# Replacements at the interface between a nanobody and a carph-isopro domain

## The chemical problem of the site

The target is a carph-isopro domain-containing protein from Paracoccus, and the binder is a nanobody of 117 residues. The site sets two kinds of chemistry side by side. Exposed aromatic and proline surface calls for packing, while acidic and basic side chains close by can reward a well-matched charge and penalise a poorly matched one. A binder has to cover the first without mishandling the second.

Every structure and every ranking given here is computed; no experiment stands behind them, and whether any of these designs binds is unknown.

Target sequence: MTYAHRIIQKFGGVRAAAAACRKAPSTVQGWKDRGSIPDAEKPLVLAAAIRNGIAISRDDFWPIDSTTSEDAA

Starting nanobody: QVQLVESGGGLVQAGDSLRLSCAASGRTDSLDRMGWFRQAPGKERERVASIDLRTGSTDYADSVKGRFTISRDNAKRTLYLQMNTLKPEDTAVYYCAAFDVLLRTYWGQGTQVTVSS

Numbering runs sequentially along each chain and follows no antibody scheme. The target contributes Asp39, Lys42, Pro43, Leu46, Arg58, Asp59 and Phe61 from helices, and Trp62, Pro63 and Ile64 from loops. In the starting model, the binder's CDR1 places Asp32 against the target's Arg58 and Arg33 against its Asp59, both as salt bridges. CDR3 supplies much of the rest: Ala97, Phe99 and Thr105 lie on Trp62, and Leu103 reaches Lys42, Leu46, Arg58 and Phe61. Each step tests one replacement on the incumbent, the best design so far, and a replacement is carried forward only if the predicted ranking improves.

## 1. V101Y

Exchanging Val101, in the binder's CDR3, for tyrosine leaves predicted affinity about the same, and the incumbent stays. The valine lies near the target's Arg58 with hardly any contact. Tyr101 forms a hydrogen bond to Arg58 through its own backbone, so the new aromatic ring contributes no recorded contact. That may be why the larger side chain brings no benefit.

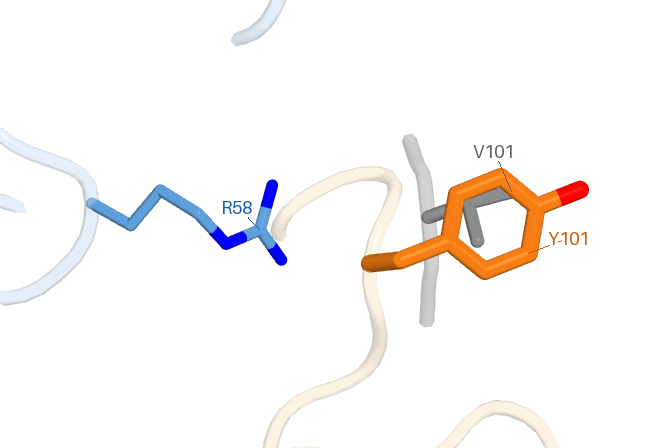
Close-up of V101Y, with the old side chain in gray, the new one in orange and the target's Arg58 in blue. Throughout, dashed lines are the polar contacts of just the one model drawn; the text counts only contacts that most of the models share.

## 2. G35M

Gly35 sits in the binder's CDR1, close to the target's Trp62. With methionine there, predicted affinity decreases, and the replacement is dropped. The glycine makes only marginal contact with Trp62, and the model of the methionine variant is too uncertain for its contacts to be read. A long side chain where there was none probably crowds the space beside the tryptophan.

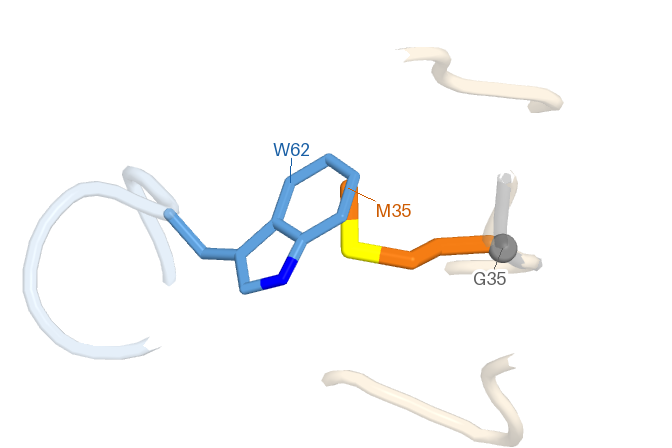
Close-up of G35M, the variant laid onto the earlier design's pose, with the target's Trp62.

## 3. R33Y

Replacing Arg33 of CDR1 with tyrosine produces no clear change in predicted affinity, so the incumbent is kept. The arginine forms a salt bridge with the target's Asp59 and packs against Trp62, but it also lies near the like-charged Arg58. Tyr33 keeps hold of Asp59 through a hydrogen bond, and packs on Arg58, Asp59 and Trp62. Elsewhere, the binder's Arg54 now comes near Arg58, repeating the like-charge problem, while Glu44 touches Thr67 and Phe99 touches Arg58. The loss of a salt bridge and the gain in aromatic packing may roughly cancel.

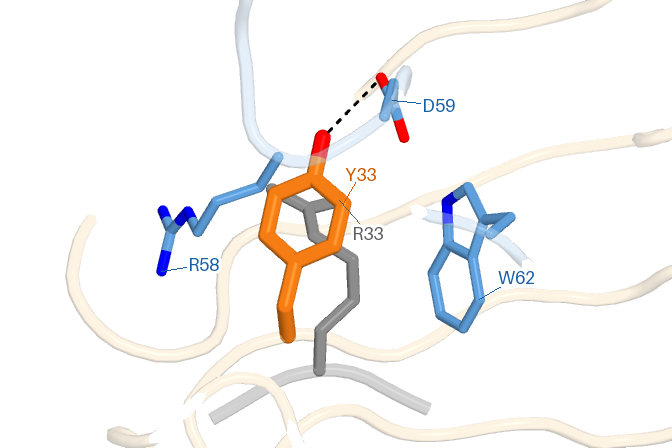
Close-up of R33Y, with the target's Arg58, Asp59 and Trp62.

## 4. F99D

Phe99 is a CDR3 residue resting on the target's Phe61 and Trp62. Putting aspartate in its place decreases predicted affinity, and the design is not adopted. The model gives no dependable placement for the variant, so the new contacts cannot be described. A likely reason is that a short, acidic side chain offers little surface to the two aromatic residues that phenylalanine covers.

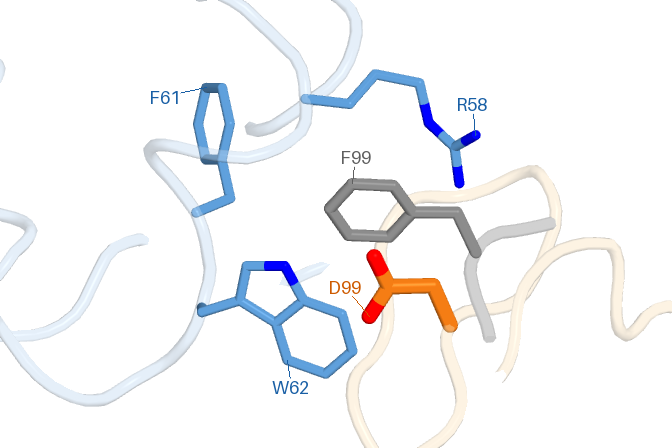
Close-up of F99D, with the target's Arg58, Phe61 and Trp62.

## 5. A97I

With isoleucine in place of Ala97, in CDR3, predicted affinity is essentially unchanged, and the alanine remains. Ala97 packs on the target's Trp62; Ile97 does the same and extends to Pro63. The binder also settles into a somewhat different pose. The additional hydrophobic contact therefore earns nothing measurable in the ranking, and the contacts do not show what offsets it.

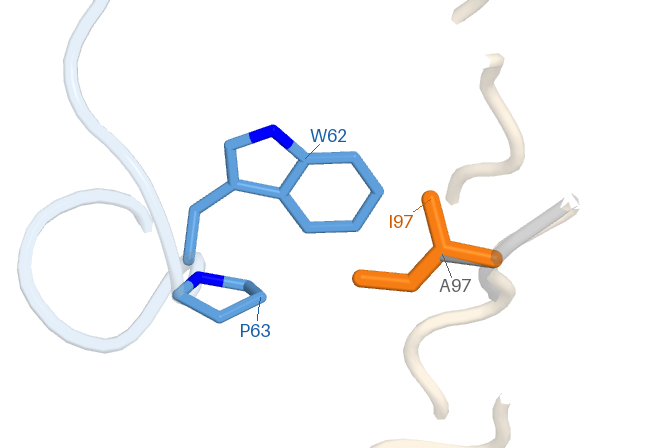
Close-up of A97I, the old binder laid onto the new pose, with the target's Trp62 and Pro63.

## 6. T105R

Arginine in place of Thr105, near the end of CDR3, decreases predicted affinity, and the incumbent is unchanged. The threonine makes a hydrogen bond to the target's Lys42 and packs on Trp62. No reliable pose emerges for the arginine variant. Bringing a positive charge towards Lys42, itself positive, is a plausible cause.

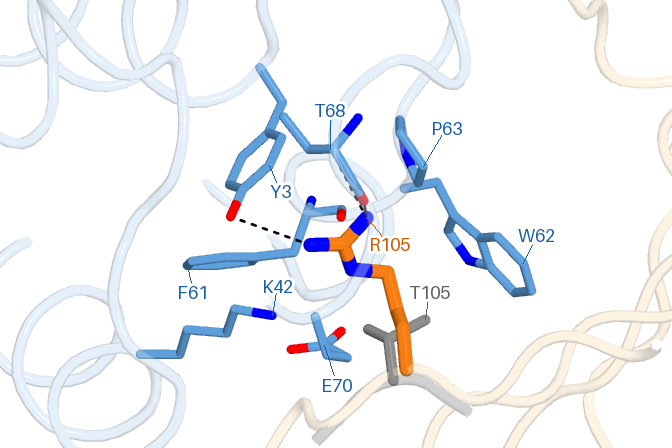
Close-up of T105R, with the target's Tyr3, Lys42, Phe61, Trp62, Pro63, Thr68 and Glu70.

## 7. D100S

Asp100 of CDR3 becomes serine here, and predicted affinity holds at about the same level; the aspartate is retained. Asp100 forms a hydrogen bond to the target's Arg58 through its backbone, not its side chain. In the serine variant that bond is absent and only a faint contact with Arg58 remains. Since the ranking hardly responds, this one bond does not seem decisive in this setting.

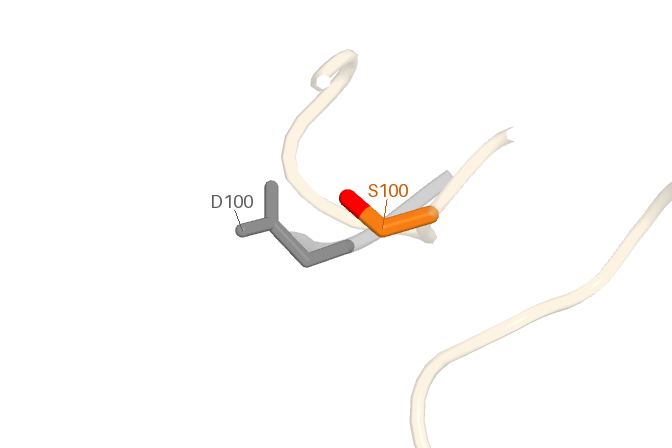
Close-up of D100S, where no target residue is close enough to be drawn.

## 8. F99R

Position 99 is tried again, this time with arginine for phenylalanine. Predicted affinity increases by a large margin, and Arg99 becomes part of the incumbent. Phe99 packs on the target's Phe61 and Trp62. Arg99 gives up Phe61 but keeps Trp62, and its side chain forms a hydrogen bond to the backbone of Arg58. It does so despite lying near that residue's like charge, and the pose shifts as well. The benefit may come from a side chain long enough to cover the tryptophan and polar enough to bond beside it.

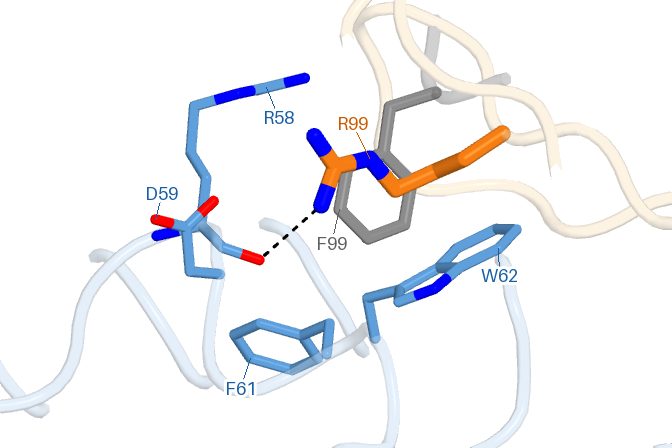
Close-up of F99R, with the target's Arg58, Asp59, Phe61 and Trp62.

## 9. R33K

Exchanging Arg33 for lysine in CDR1 increases predicted affinity, and Lys33 is carried forward. Before and after, the residue forms a salt bridge with the target's Asp59 and packs on Trp62. The positive charge is preserved, which fits the acidic partner, but the recorded contacts do not explain why lysine ranks above arginine.

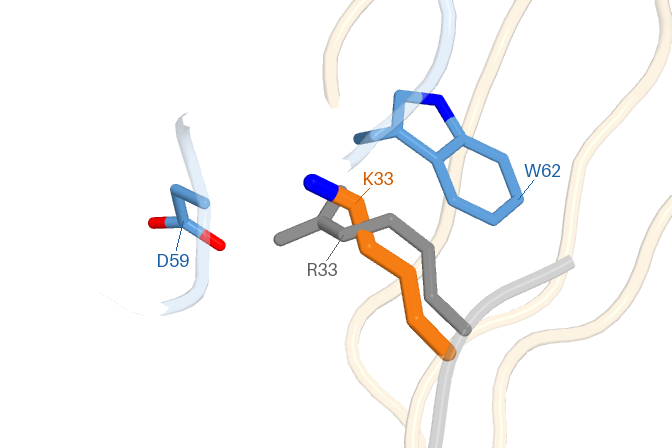
Close-up of R33K, with the target's Asp59 and Trp62.

## 10. A97G

Removing the side chain of Ala97 by replacement with glycine causes a large decrease in predicted affinity, so the alanine stays. In both models the residue only grazes the target's Trp62, and the contacts give no account of so big a drop. One possibility is that glycine makes this part of CDR3 more flexible.

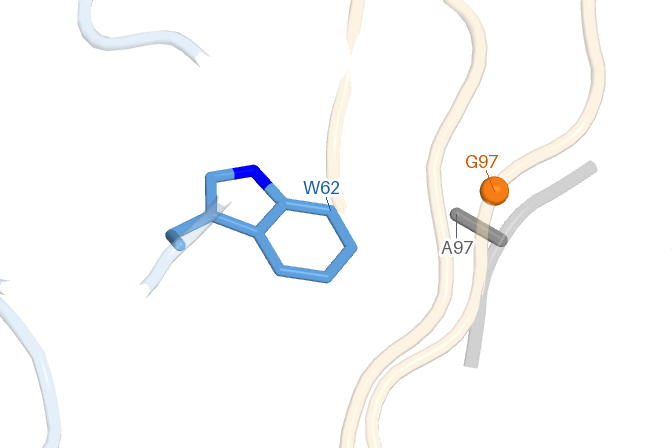
Close-up of A97G, with the target's Trp62.

## 11. R104Y

For Arg104 in CDR3, a change to tyrosine leaves predicted affinity about level, and the incumbent stands. The arginine packs on the target's Asp39; Tyr104 packs there too and adds Ala40. Further off, the binder's Arg47 gains contact with Ile64, and Ser50 exchanges its packing on Trp62 for a hydrogen bond to it. These rearrangements appear to bring no net advantage.

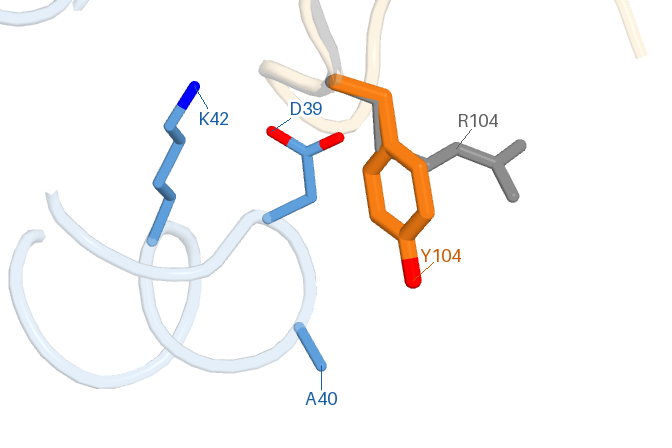
Close-up of R104Y, with the target's Asp39, Ala40 and Lys42.

## 12. R104S

The same position now receives serine. Predicted affinity increases, and Ser104 joins the incumbent. Both arginine and serine pack on the target's Asp39, so the contact list does not reveal the source of the gain. Loss of the positive charge alone is a doubtful explanation, because the neutral tyrosine of the previous step gives no such increase.

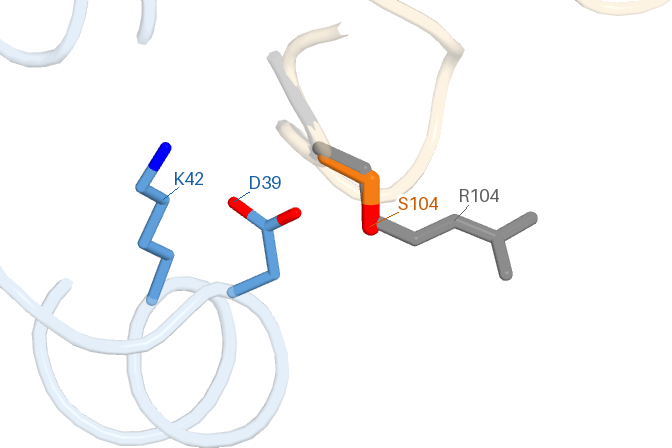
Close-up of R104S, with the target's Asp39 and Lys42.

## 13. G35T

Threonine at Gly35 of CDR1 brings a large decrease in predicted affinity and is rejected. Thr35 does pack on the target's Trp62, which the glycine scarcely meets, and the binder's Thr105 gains contact there too. In exchange, Phe37 loses Pro63, Ser50 loses Trp62, and Arg99 loses its hydrogen bond to the backbone of Arg58. Even a modest side chain at position 35 seems to displace neighbouring residues that matter more.

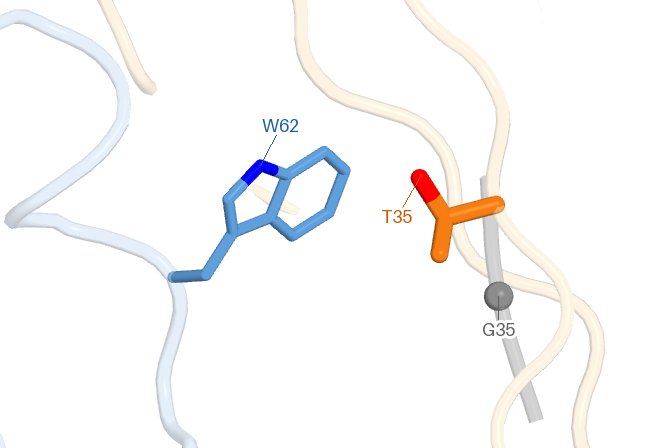
Close-up of G35T, with the target's Trp62.

## 14. R99Y

When tyrosine replaces Arg99 in CDR3, predicted affinity decreases greatly, and the arginine is kept. In the incumbent, Arg99 forms a salt bridge with the target's Asp59, bonds to the backbone of Arg58 and packs on Trp62. Tyr99 packs on Arg58 and Trp62 and makes a hydrogen bond to Asp59, while the binder's Ser50 loses its contact with Trp62. Tyrosine is neutral, so it cannot supply the charge that pairs with Asp59, which probably accounts for part of the loss.

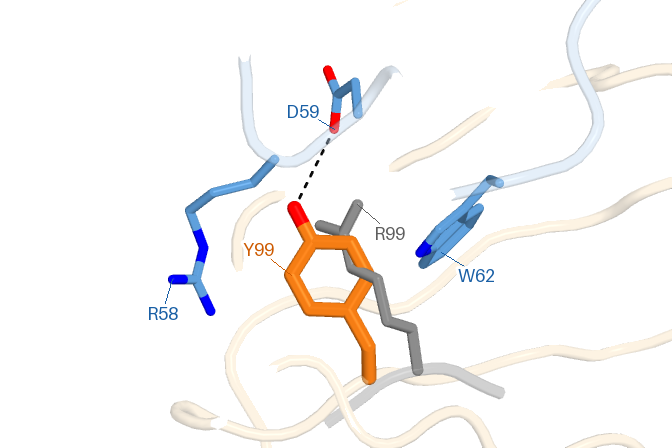
Close-up of R99Y, with the target's Arg58, Asp59 and Trp62.

## 15. L102W

Leu102, also in CDR3, gives way to tryptophan with no appreciable effect on predicted affinity, and the leucine remains. Both side chains come only marginally near the target's Asp39 and Pro43. Added aromatic bulk presumably has little to act on at this point.

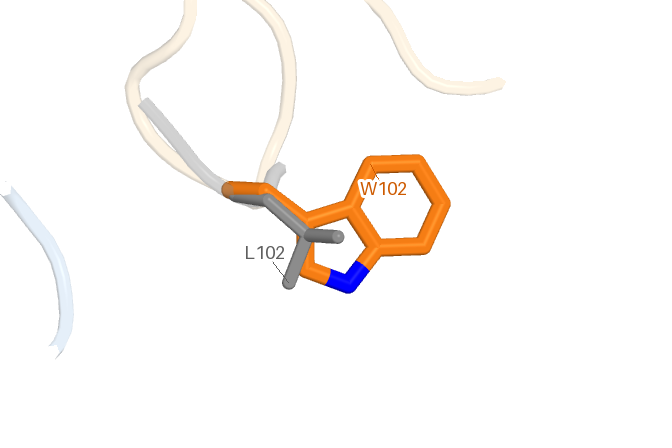
Close-up of L102W, where no target residue is close enough to be drawn.

## 16. D100P

Proline at Asp100 produces a large decrease in predicted affinity, and the incumbent is retained. The backbone hydrogen bond to the target's Arg58 disappears, as it does with serine at this position, and Ala97 loses its packing on Trp62, although Ser50 gains a hydrogen bond to that residue. Because serine is tolerated in the earlier background, the missing bond alone may not explain the result; proline's rigidity within the loop is a likely contributor.

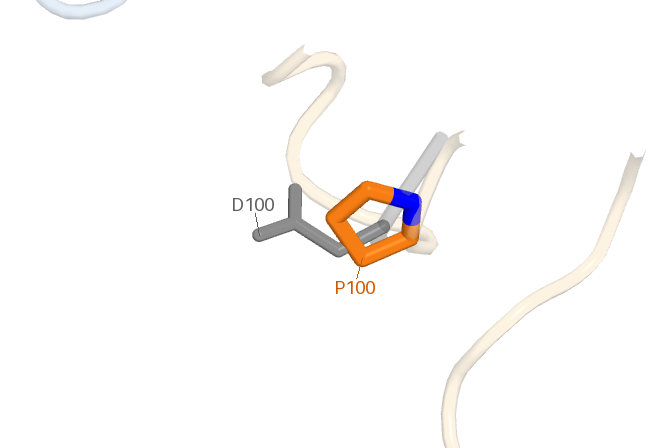
Close-up of D100P, where no target residue is close enough to be drawn.

## 17. S50R

Ser50, in CDR2, packs on the target's Trp62. Arginine in its place decreases predicted affinity, so the serine is preserved. Arg50 still packs on Trp62, but Arg99 loses its salt bridge with Asp59 and Asp100 loses its backbone hydrogen bond to Arg58. A large, positively charged newcomer probably disturbs these neighbours.

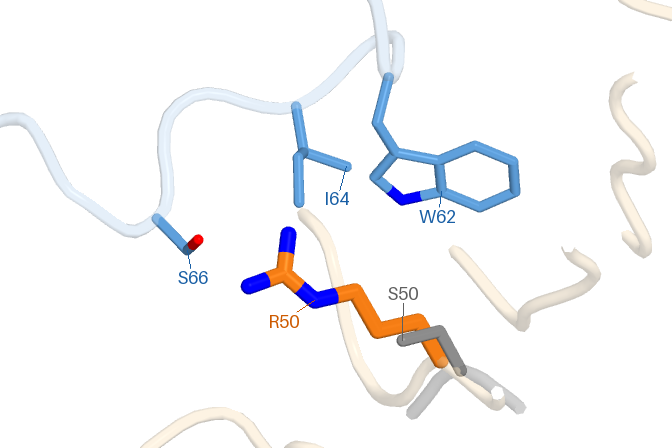
Close-up of S50R, with the target's Trp62, Ile64 and Ser66.

## The resulting design

The best design overall is the incumbent left by step 12. It carries F99R, R33K and R104S, and its predicted affinity shows a large increase over the starting nanobody.

Final nanobody: QVQLVESGGGLVQAGDSLRLSCAASGRTDSLDKMGWFRQAPGKERERVASIDLRTGSTDYADSVKGRFTISRDNAKRTLYLQMNTLKPEDTAVYYCAARDVLLSTYWGQGTQVTVSS

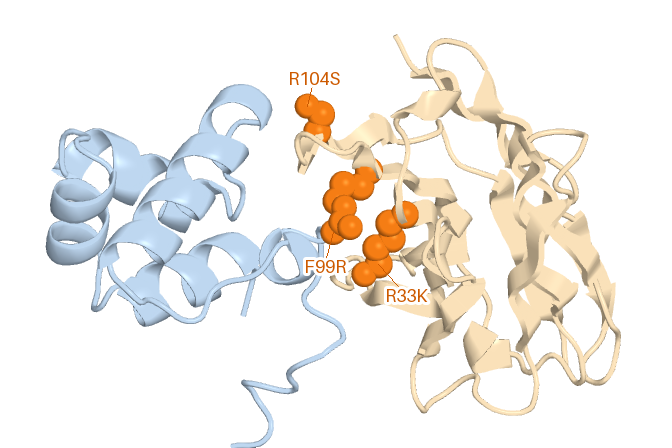
The whole final complex, with the target in pale blue, the binder in pale orange and the side chains that differ from the start as orange spheres.

## What this target wants from a binder

The predictions favor a binder that covers the target's Trp62 while answering the charges beside it. Position 99 carries the clearest preference: a long, positively charged arginine, which packs on Trp62 and engages Arg58 and Asp59, ranks well above phenylalanine and tyrosine, and aspartate also fares poorly. Position 33 suits a basic residue paired with Asp59, lysine ahead of arginine, for reasons the contacts leave open.

Around these two, small residues are favored. Position 35 is best left as glycine, since both side chains tried there lower the ranking. Position 97 prefers alanine to glycine and gains nothing from isoleucine. Serine at 50 and threonine at 105 are better than arginine, and serine at 104 is preferred to arginine, with tyrosine no improvement on the latter. At position 100, proline is to be avoided, while serine appears tolerable, at least in the starting background. Larger aromatic residues at 101 and 102 make little difference.

The broader lesson is that an added contact is not in itself a gain. Several replacements touch more of the target and rank no higher, and the predictions favor those that leave the surrounding contacts intact.